Scientist: The target is a DUF1850 domain-containing protein, possibly just one domain of it. Where does the nanobody sit?

Colleague: On a face of beta strands and neighbouring loops, with a hydrophobic patch and several acidic side chains. All the structures and binding effects here are computed estimates, with nothing measured.

Scientist: The target sequence is: MPGHFPLHPIGRAARAALLLTLALPATAGHADGWLCLSETRGNQAEVARLPLGPDRSFELSFIHSVSRTPVIDSYRIEDGEILQTREVFMAHGAGLPSIANDMDATGWRHEDGHFILDMQRHTGPIPLRIQAQFKNTLSIDGTDLPLANLGHSALTLAPCDEETPQ

The starting nanobody is: EVQLVESGGGLVQAGGSLGLSCSASGLIYPLISMGWYRQAPGKQREFVARISIGGSTKYADTVKGRFTISRDNAKNTVYLQMNSLKPEDTAVYYCSSRDVLLNDYWGQGTLVTVSS

Predicted complex (target, then binder):
Amino acid sequence: MPGHFPLHPIGRAARAALLLTLALPATAGHADGWLCLSETRGNQAEVARLPLGPDRSFELSFIHSVSRTPVIDSYRIEDGEILQTREVFMAHGAGLPSIANDMDATGWRHEDGHFILDMQRHTGPIPLRIQAQFKNTLSIDGTDLPLANLGHSALTLAPCDEETPQ
Amino acid sequence: EVQLVESGGGLVQAGGSLGLSCSASGLIYPLISMGWYRQAPGKQREFVARISIGGSTKYADTVKGRFTISRDNAKNTVYLQMNSLKPEDTAVYYCSSRDVLLNDYWGQGTLVTVSS
Repeated sequence: MPGHFPLHPIGRAARAALLLTLALPATAGHADGWLCLSETRGNQAEVARLPLGPDRSFELSFIHSVSRTPVIDSYRIEDGEILQTREVFMAHGAGLPSIANDMDATGWRHEDGHFILDMQRHTGPIPLRIQAQFKNTLSIDGTDLPLANLGHSALTLAPCDEETPQ
Repeated sequence: EVQLVESGGGLVQAGGSLGLSCSASGLIYPLISMGWYRQAPGKQREFVARISIGGSTKYADTVKGRFTISRDNAKNTVYLQMNSLKPEDTAVYYCSSRDVLLNDYWGQGTLVTVSS
């Protein structure tokens, strides 16, 4: 098992912000769309701009504050809009995240202590409350970004263009 | 403790096909991704394919169109279907995975030999 993958430096918040500025390689002319994170309040300043891979998919994961168990939400960008396609969460009885009230669910399964819920839900921009203890993580094309490292407690995730707005 | 166990390796003639599987056991948390790497003698380990829990896939350029990755989330098992095999596909194939807390897990590897 070679250590070809670099160890992620688990530094305190300030150094992680610099790593985002290096996320755009010079050969990234084949990006298949972009995601932006912006402050949820105030001037809605852009905090990060991240290239998508060919299937334009990403995952958001976190530790649910009530159940204290992992949740993984899977998304794709389709026609410039965010489509949620799957949610995985752990079932420990009453108090589970509610999926019954507002689902466009296409199916679900209970396997090995967790539920897998398939859906086709248009979400619009996704507001995120970020706290280090809940391990909010954005995963794109095999790259994982712990969102607390960006130094903001409230970010909104939305599709965006490659060029900065003028 | 999480364990990844590969199976399906062996000897196959060029142009042939072979399927690999890898089962994860001992999981506390869901695996956000599962995938395959390979290492040929005298070379660095290289990425082959990855699939996320949501079904998103990525392939190395050298295997696109010939290899197909899939996963069965209920069995925590990832598969690699390898078609149109070439002698340069000869390698030890390693299963890899990452959980939602970003811990990495690796299998011990399975040898695939493609003869001309």

Numbering runs sequentially along each chain, without an antibody scheme. Could S33Y in the nanobody's CDR1 give it a tighter hold?

Colleague: No, a far looser hold is predicted. S33 has no steady target contact, and with tyrosine the complex has no reliable placement. The large ring may crowd the interface or disturb the loop.

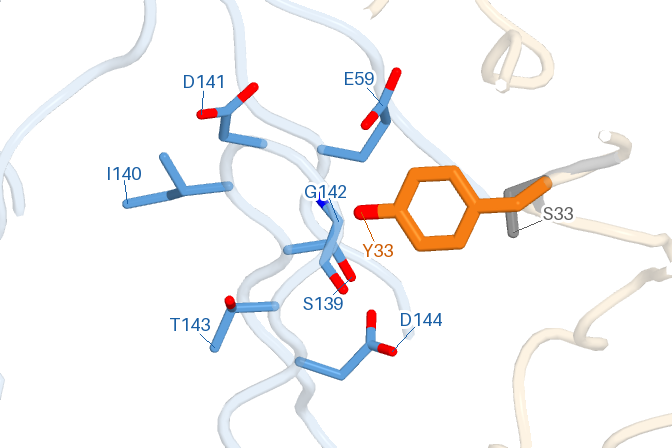
S33Y overlaid on the earlier pose near target E59, S139 and D144, with the old side chain gray, the new one orange and target residues blue. In every panel, a dashed line is a polar contact in that particular model; the discussion ignores those that don't recur across predictions.

Scientist: Assess whether Y29L+V100F+L101F damages binding.

Colleague: It does; predicted binding suffers badly. Y29 in CDR1 rests on target P70, while in CDR3, V100 meets target P70 and I72, and L101 meets target I63 and K135. The variant has no convincing fit. The phenylalanines may be too bulky, but the three effects can't be separated.

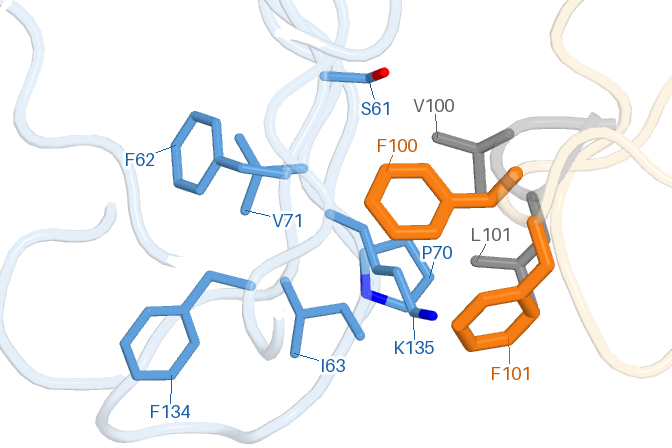
V100F and L101F near target I63, P70 and K135.

Scientist: Is the T57I+R98Q+L101V variant a stronger binder?

Colleague: No, it's predicted to be much weaker, with an uncertain position. T57 in CDR2 hydrogen-bonds through its backbone to target D55, and R98 in CDR3 forms a salt bridge with target D144. Glutamine lacks that charge, and valine shortens the reach of L101, so either could contribute.

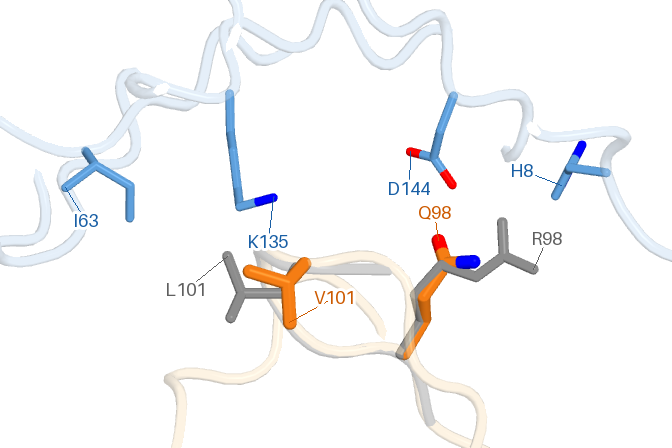
L101V and R98Q overlaid on the earlier pose near target I63, K135 and D144.

Scientist: If you tried P30L, what would you anticipate?

Colleague: A predicted improvement. In CDR1, proline touches target P70, I72 and V88. Leucine keeps those and reaches M90 and H114, probably covering the hydrophobic patch more fully. Elsewhere, binder R50 gains a hydrogen bond to the target's G142 backbone and binder S56 gains one to target S57, while framework N73 leaves target I116. This becomes the best design so far, and the next step builds on it.

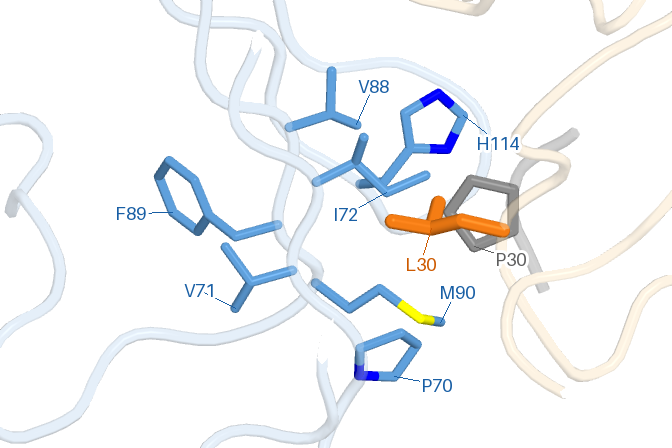
P30L near target P70, I72, V88, M90 and H114.

Scientist: Could I32L+I53V+L101D tighten the hold?

Colleague: No, the modelled hold is looser. L32 in CDR1 still touches target I72. V53 in CDR2 keeps target I72 and V88, plus a backbone hydrogen bond to R86. D101 even adds a salt bridge to target K135, which leucine only leaned on, though binder S56 loses its bond to target S57. The contacts don't clearly explain the decline, and a new salt bridge is evidently no guarantee.

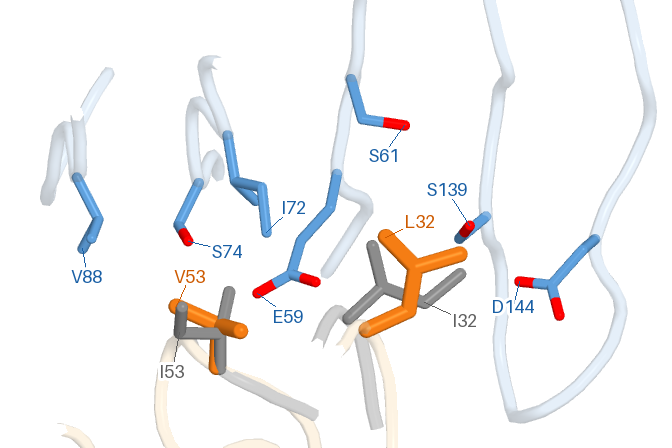
I53V and I32L near target I72, S74 and V88.

Scientist: Assess whether Y29I+S56W+V100I harms binding.

Colleague: It does, severely, in the prediction, and no dependable arrangement emerges. Y29 and V100 both lie against target P70, and S56 in CDR2 hydrogen-bonds to target D55 and S57. Tryptophan may be too large for that polar spot, though the other mutations could matter too.

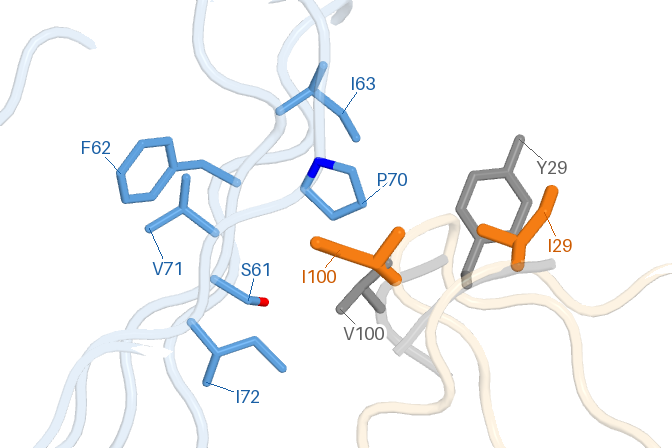
V100I and Y29I near target I63, P70 and I72.

Scientist: Is the R50Y variant stronger?

Colleague: No, it's computed to be far weaker. Arginine in CDR2 lies against target G142 and hydrogen-bonds to its backbone. With tyrosine the nanobody binds in a different pose, where Y50 bonds to the target's E163 backbone and touches P165. In this design, arginine seems to help anchor the original placement.

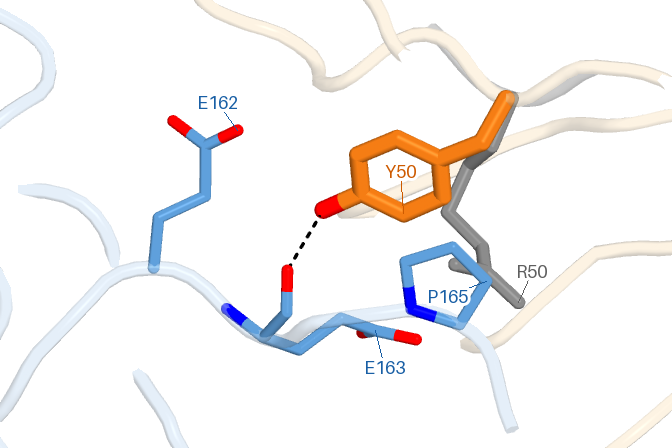
R50Y near target E162, E163 and P165, with the old binder overlaid on the new pose.

Scientist: What would you expect from G54L?

Colleague: A steep predicted decline. G54 in CDR2 hydrogen-bonds through its backbone to target E59, and with leucine the placement becomes unreliable. Glycine probably allows a close approach or a backbone turn that leucine can't manage.

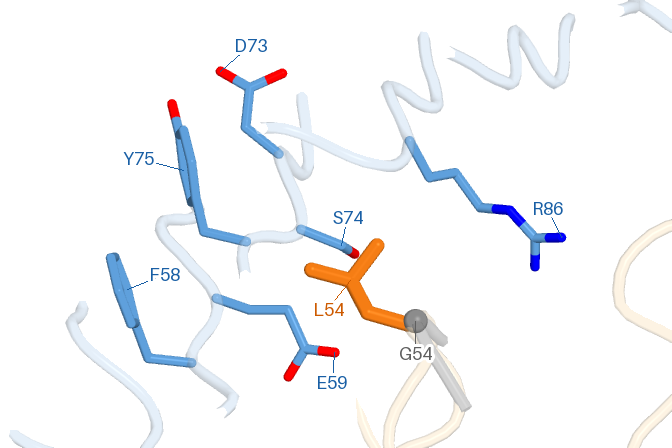
G54L overlaid on the earlier pose near target E59, S74 and R86.

Scientist: Could S56N give a firmer grip?

Colleague: No, the predicted grip is much looser, with no clear binding position. Asparagine can hydrogen-bond too, but serine's bonds to target D55 and S57 may depend on its short reach.

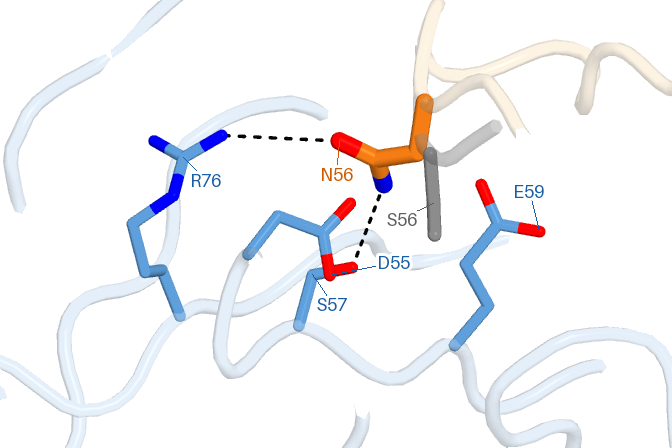
S56N near target D55, S57 and E59.

Scientist: Does L31R+I53V+R98K damage binding?

Colleague: It does; modelled binding suffers greatly, and the fit is uncertain. L31 in CDR1 only grazes target I72, so arginine there could put a charge beside the hydrophobic patch. Valine trims I53, and lysine keeps R98's charge but changes its shape opposite target D144. No single cause stands out.

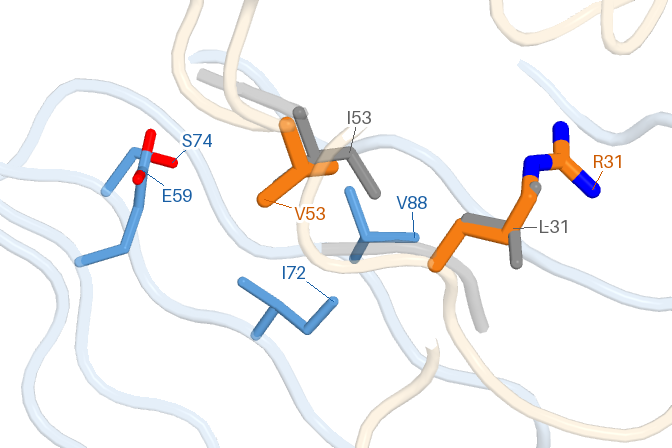
I53V and L31R overlaid on the earlier pose near target I72 and V88.

Scientist: Is S56D+R98N+L102F a stronger binder?

Colleague: No, it's expected to be much weaker, and it settles nowhere convincingly. Aspartate at 56 could repel target D55, and asparagine at 98 can't form the salt bridge to target D144. Phenylalanine also enlarges L102 in CDR3, which rests on target D144 and P146.

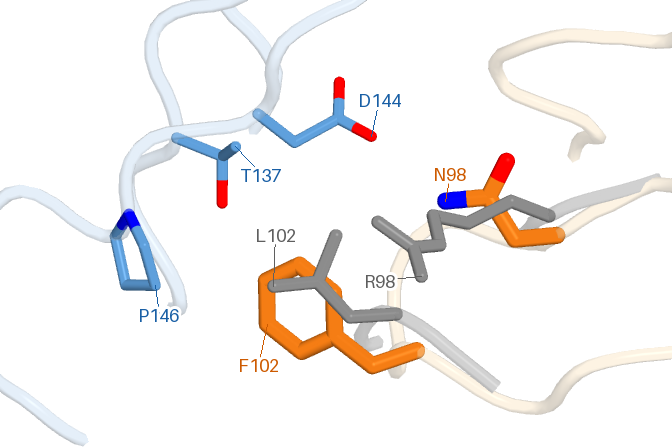
L102F and R98N overlaid on the earlier pose near target D144 and P146.

Scientist: What do you anticipate for I28V+L30I+L102E?

Colleague: A large predicted decline, with no trustworthy arrangement. I28 in CDR1 just brushes target M90. Isoleucine branches closer to the backbone than L30 and may fit the patch poorly, while glutamate at 102 could repel target D144.

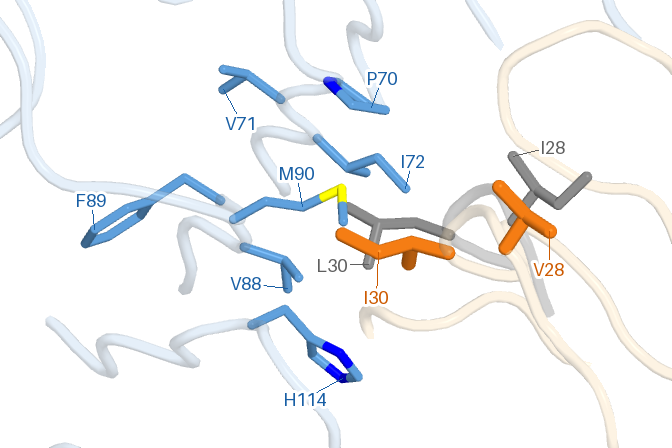
L30I and I28V near target P70, V88 and M90.

Scientist: Could I28V+L30F+I32V improve the hold?

Colleague: No, the computed hold is far looser and the placement unclear. L30 spans the patch and I32 touches target I72. All three replacements are hydrophobic, so shape may matter as much as greasiness in CDR1.

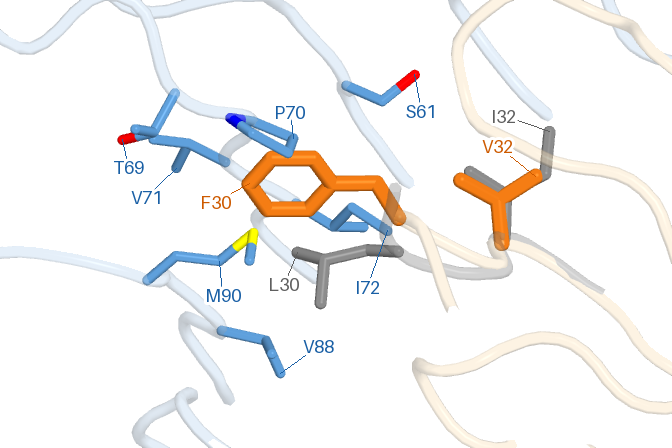
L30F and I32V overlaid on the earlier pose near target P70, I72 and M90.

Scientist: Assess whether I32K+I53P+V100A hurts binding.

Colleague: It does; predicted binding falls sharply, and no firm pose appears. All three original residues touch target I72. Lysine adds a charge, proline may distort the CDR2 backbone that bonds to target R86, and alanine offers less surface than valine. Their shares can't be told apart.

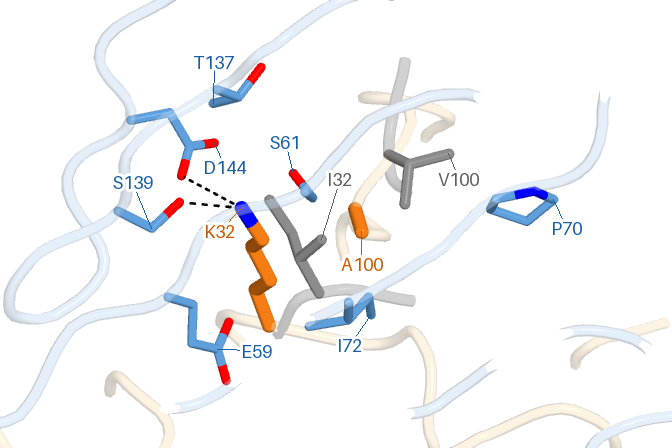
V100A and I32K near target P70, I72 and D144.

Scientist: Is the I28T+I32K+R50Y variant stronger?

Colleague: Yes, it's predicted to be stronger, and it becomes the best design so far. K32 still lies along target I72, and its charged tip adds a hydrogen bond to S139 and a salt bridge to D144. T28 skims target M90 as isoleucine did. Y50 stays against target G142 without arginine's hydrogen bond, and binder L102 leaves target P146. R50Y fared badly alone, so the lysine's anchoring may compensate, though no variant isolates it.

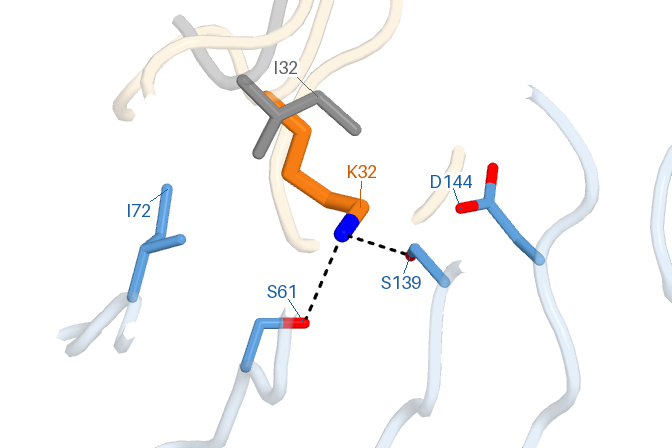
I32K near target I72, S139 and D144.

Scientist: Building on that, what would you expect from S52D+L102A+D104F?

Colleague: A major predicted decline, with the placement in doubt. S52 in CDR2 hydrogen-bonds to target E59, which aspartate could repel. Alanine shortens L102 where it meets target D144, and D104 in CDR3 has no steady target contact to lose.

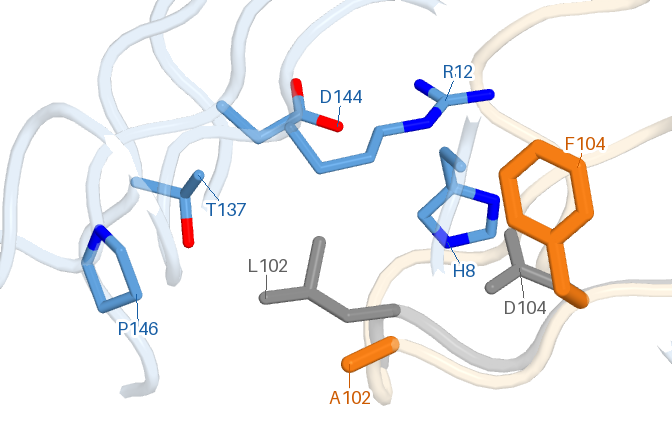
L102A and D104F overlaid on the earlier pose near target D144 and P146.

Scientist: Could K32R+Y50F+R98P tighten the hold?

Colleague: No, a far looser hold is predicted, without a credible fit. K32 and R98 both pair with target D144. Proline removes one charge and may bend CDR3, arginine reshapes the other, and phenylalanine drops the hydroxyl of Y50 near target G142. Any of these could contribute.

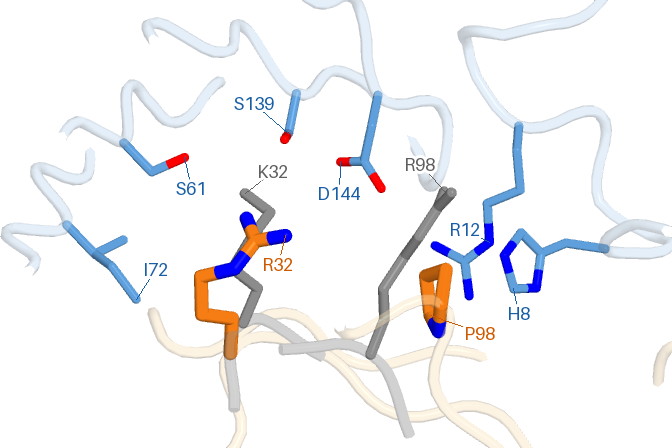
K32R and R98P overlaid on the earlier pose near target I72, S139 and D144.

Scientist: Which design is best overall?

Colleague: The one carrying I28T+P30L+I32K+R50Y. It's predicted to bind far better than the start, with moderate confidence in the interface.

Its sequence is: EVQLVESGGGLVQAGGSLGLSCSASGLTYLLKSMGWYRQAPGKQREFVAYISIGGSTKYADTVKGRFTISRDNAKNTVYLQMNSLKPEDTAVYYCSSRDVLLNDYWGQGTLVTVSS

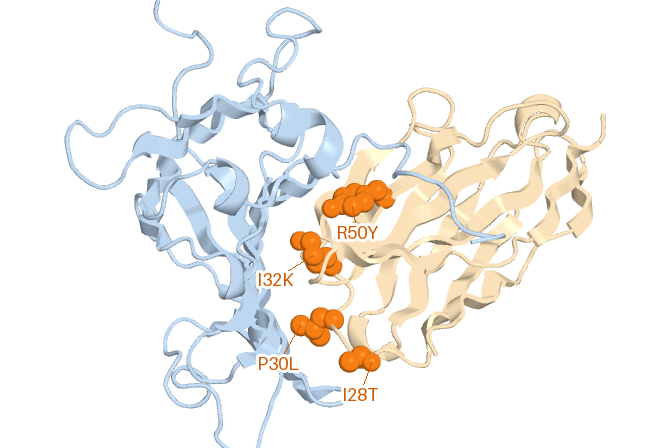
The whole final complex, with the target pale blue, the binder pale orange and side chains that differ from the start as orange spheres.

Scientist: So what does this target want from a binder?

Colleague: The predictions favor aliphatic side chains on the target's patch around P70, I72, V88 and M90, with leucine at binder position 30, supported by I53 and V100. They favor positive partners for the acidic loop and strand: binder K32 and R98 for target D144, and binder K58 for target D141. Facing target E59 and D55, they favor small CDR2 residues that hydrogen-bond, namely S52, G54 and S56.

They disfavor tyrosine at binder position 33, leucine at 54, asparagine at 56, and Y50 without its accompanying mutations. Replacing R98 or placing acids opposite the target's acids also looks unwise, although that evidence comes only from combined mutations.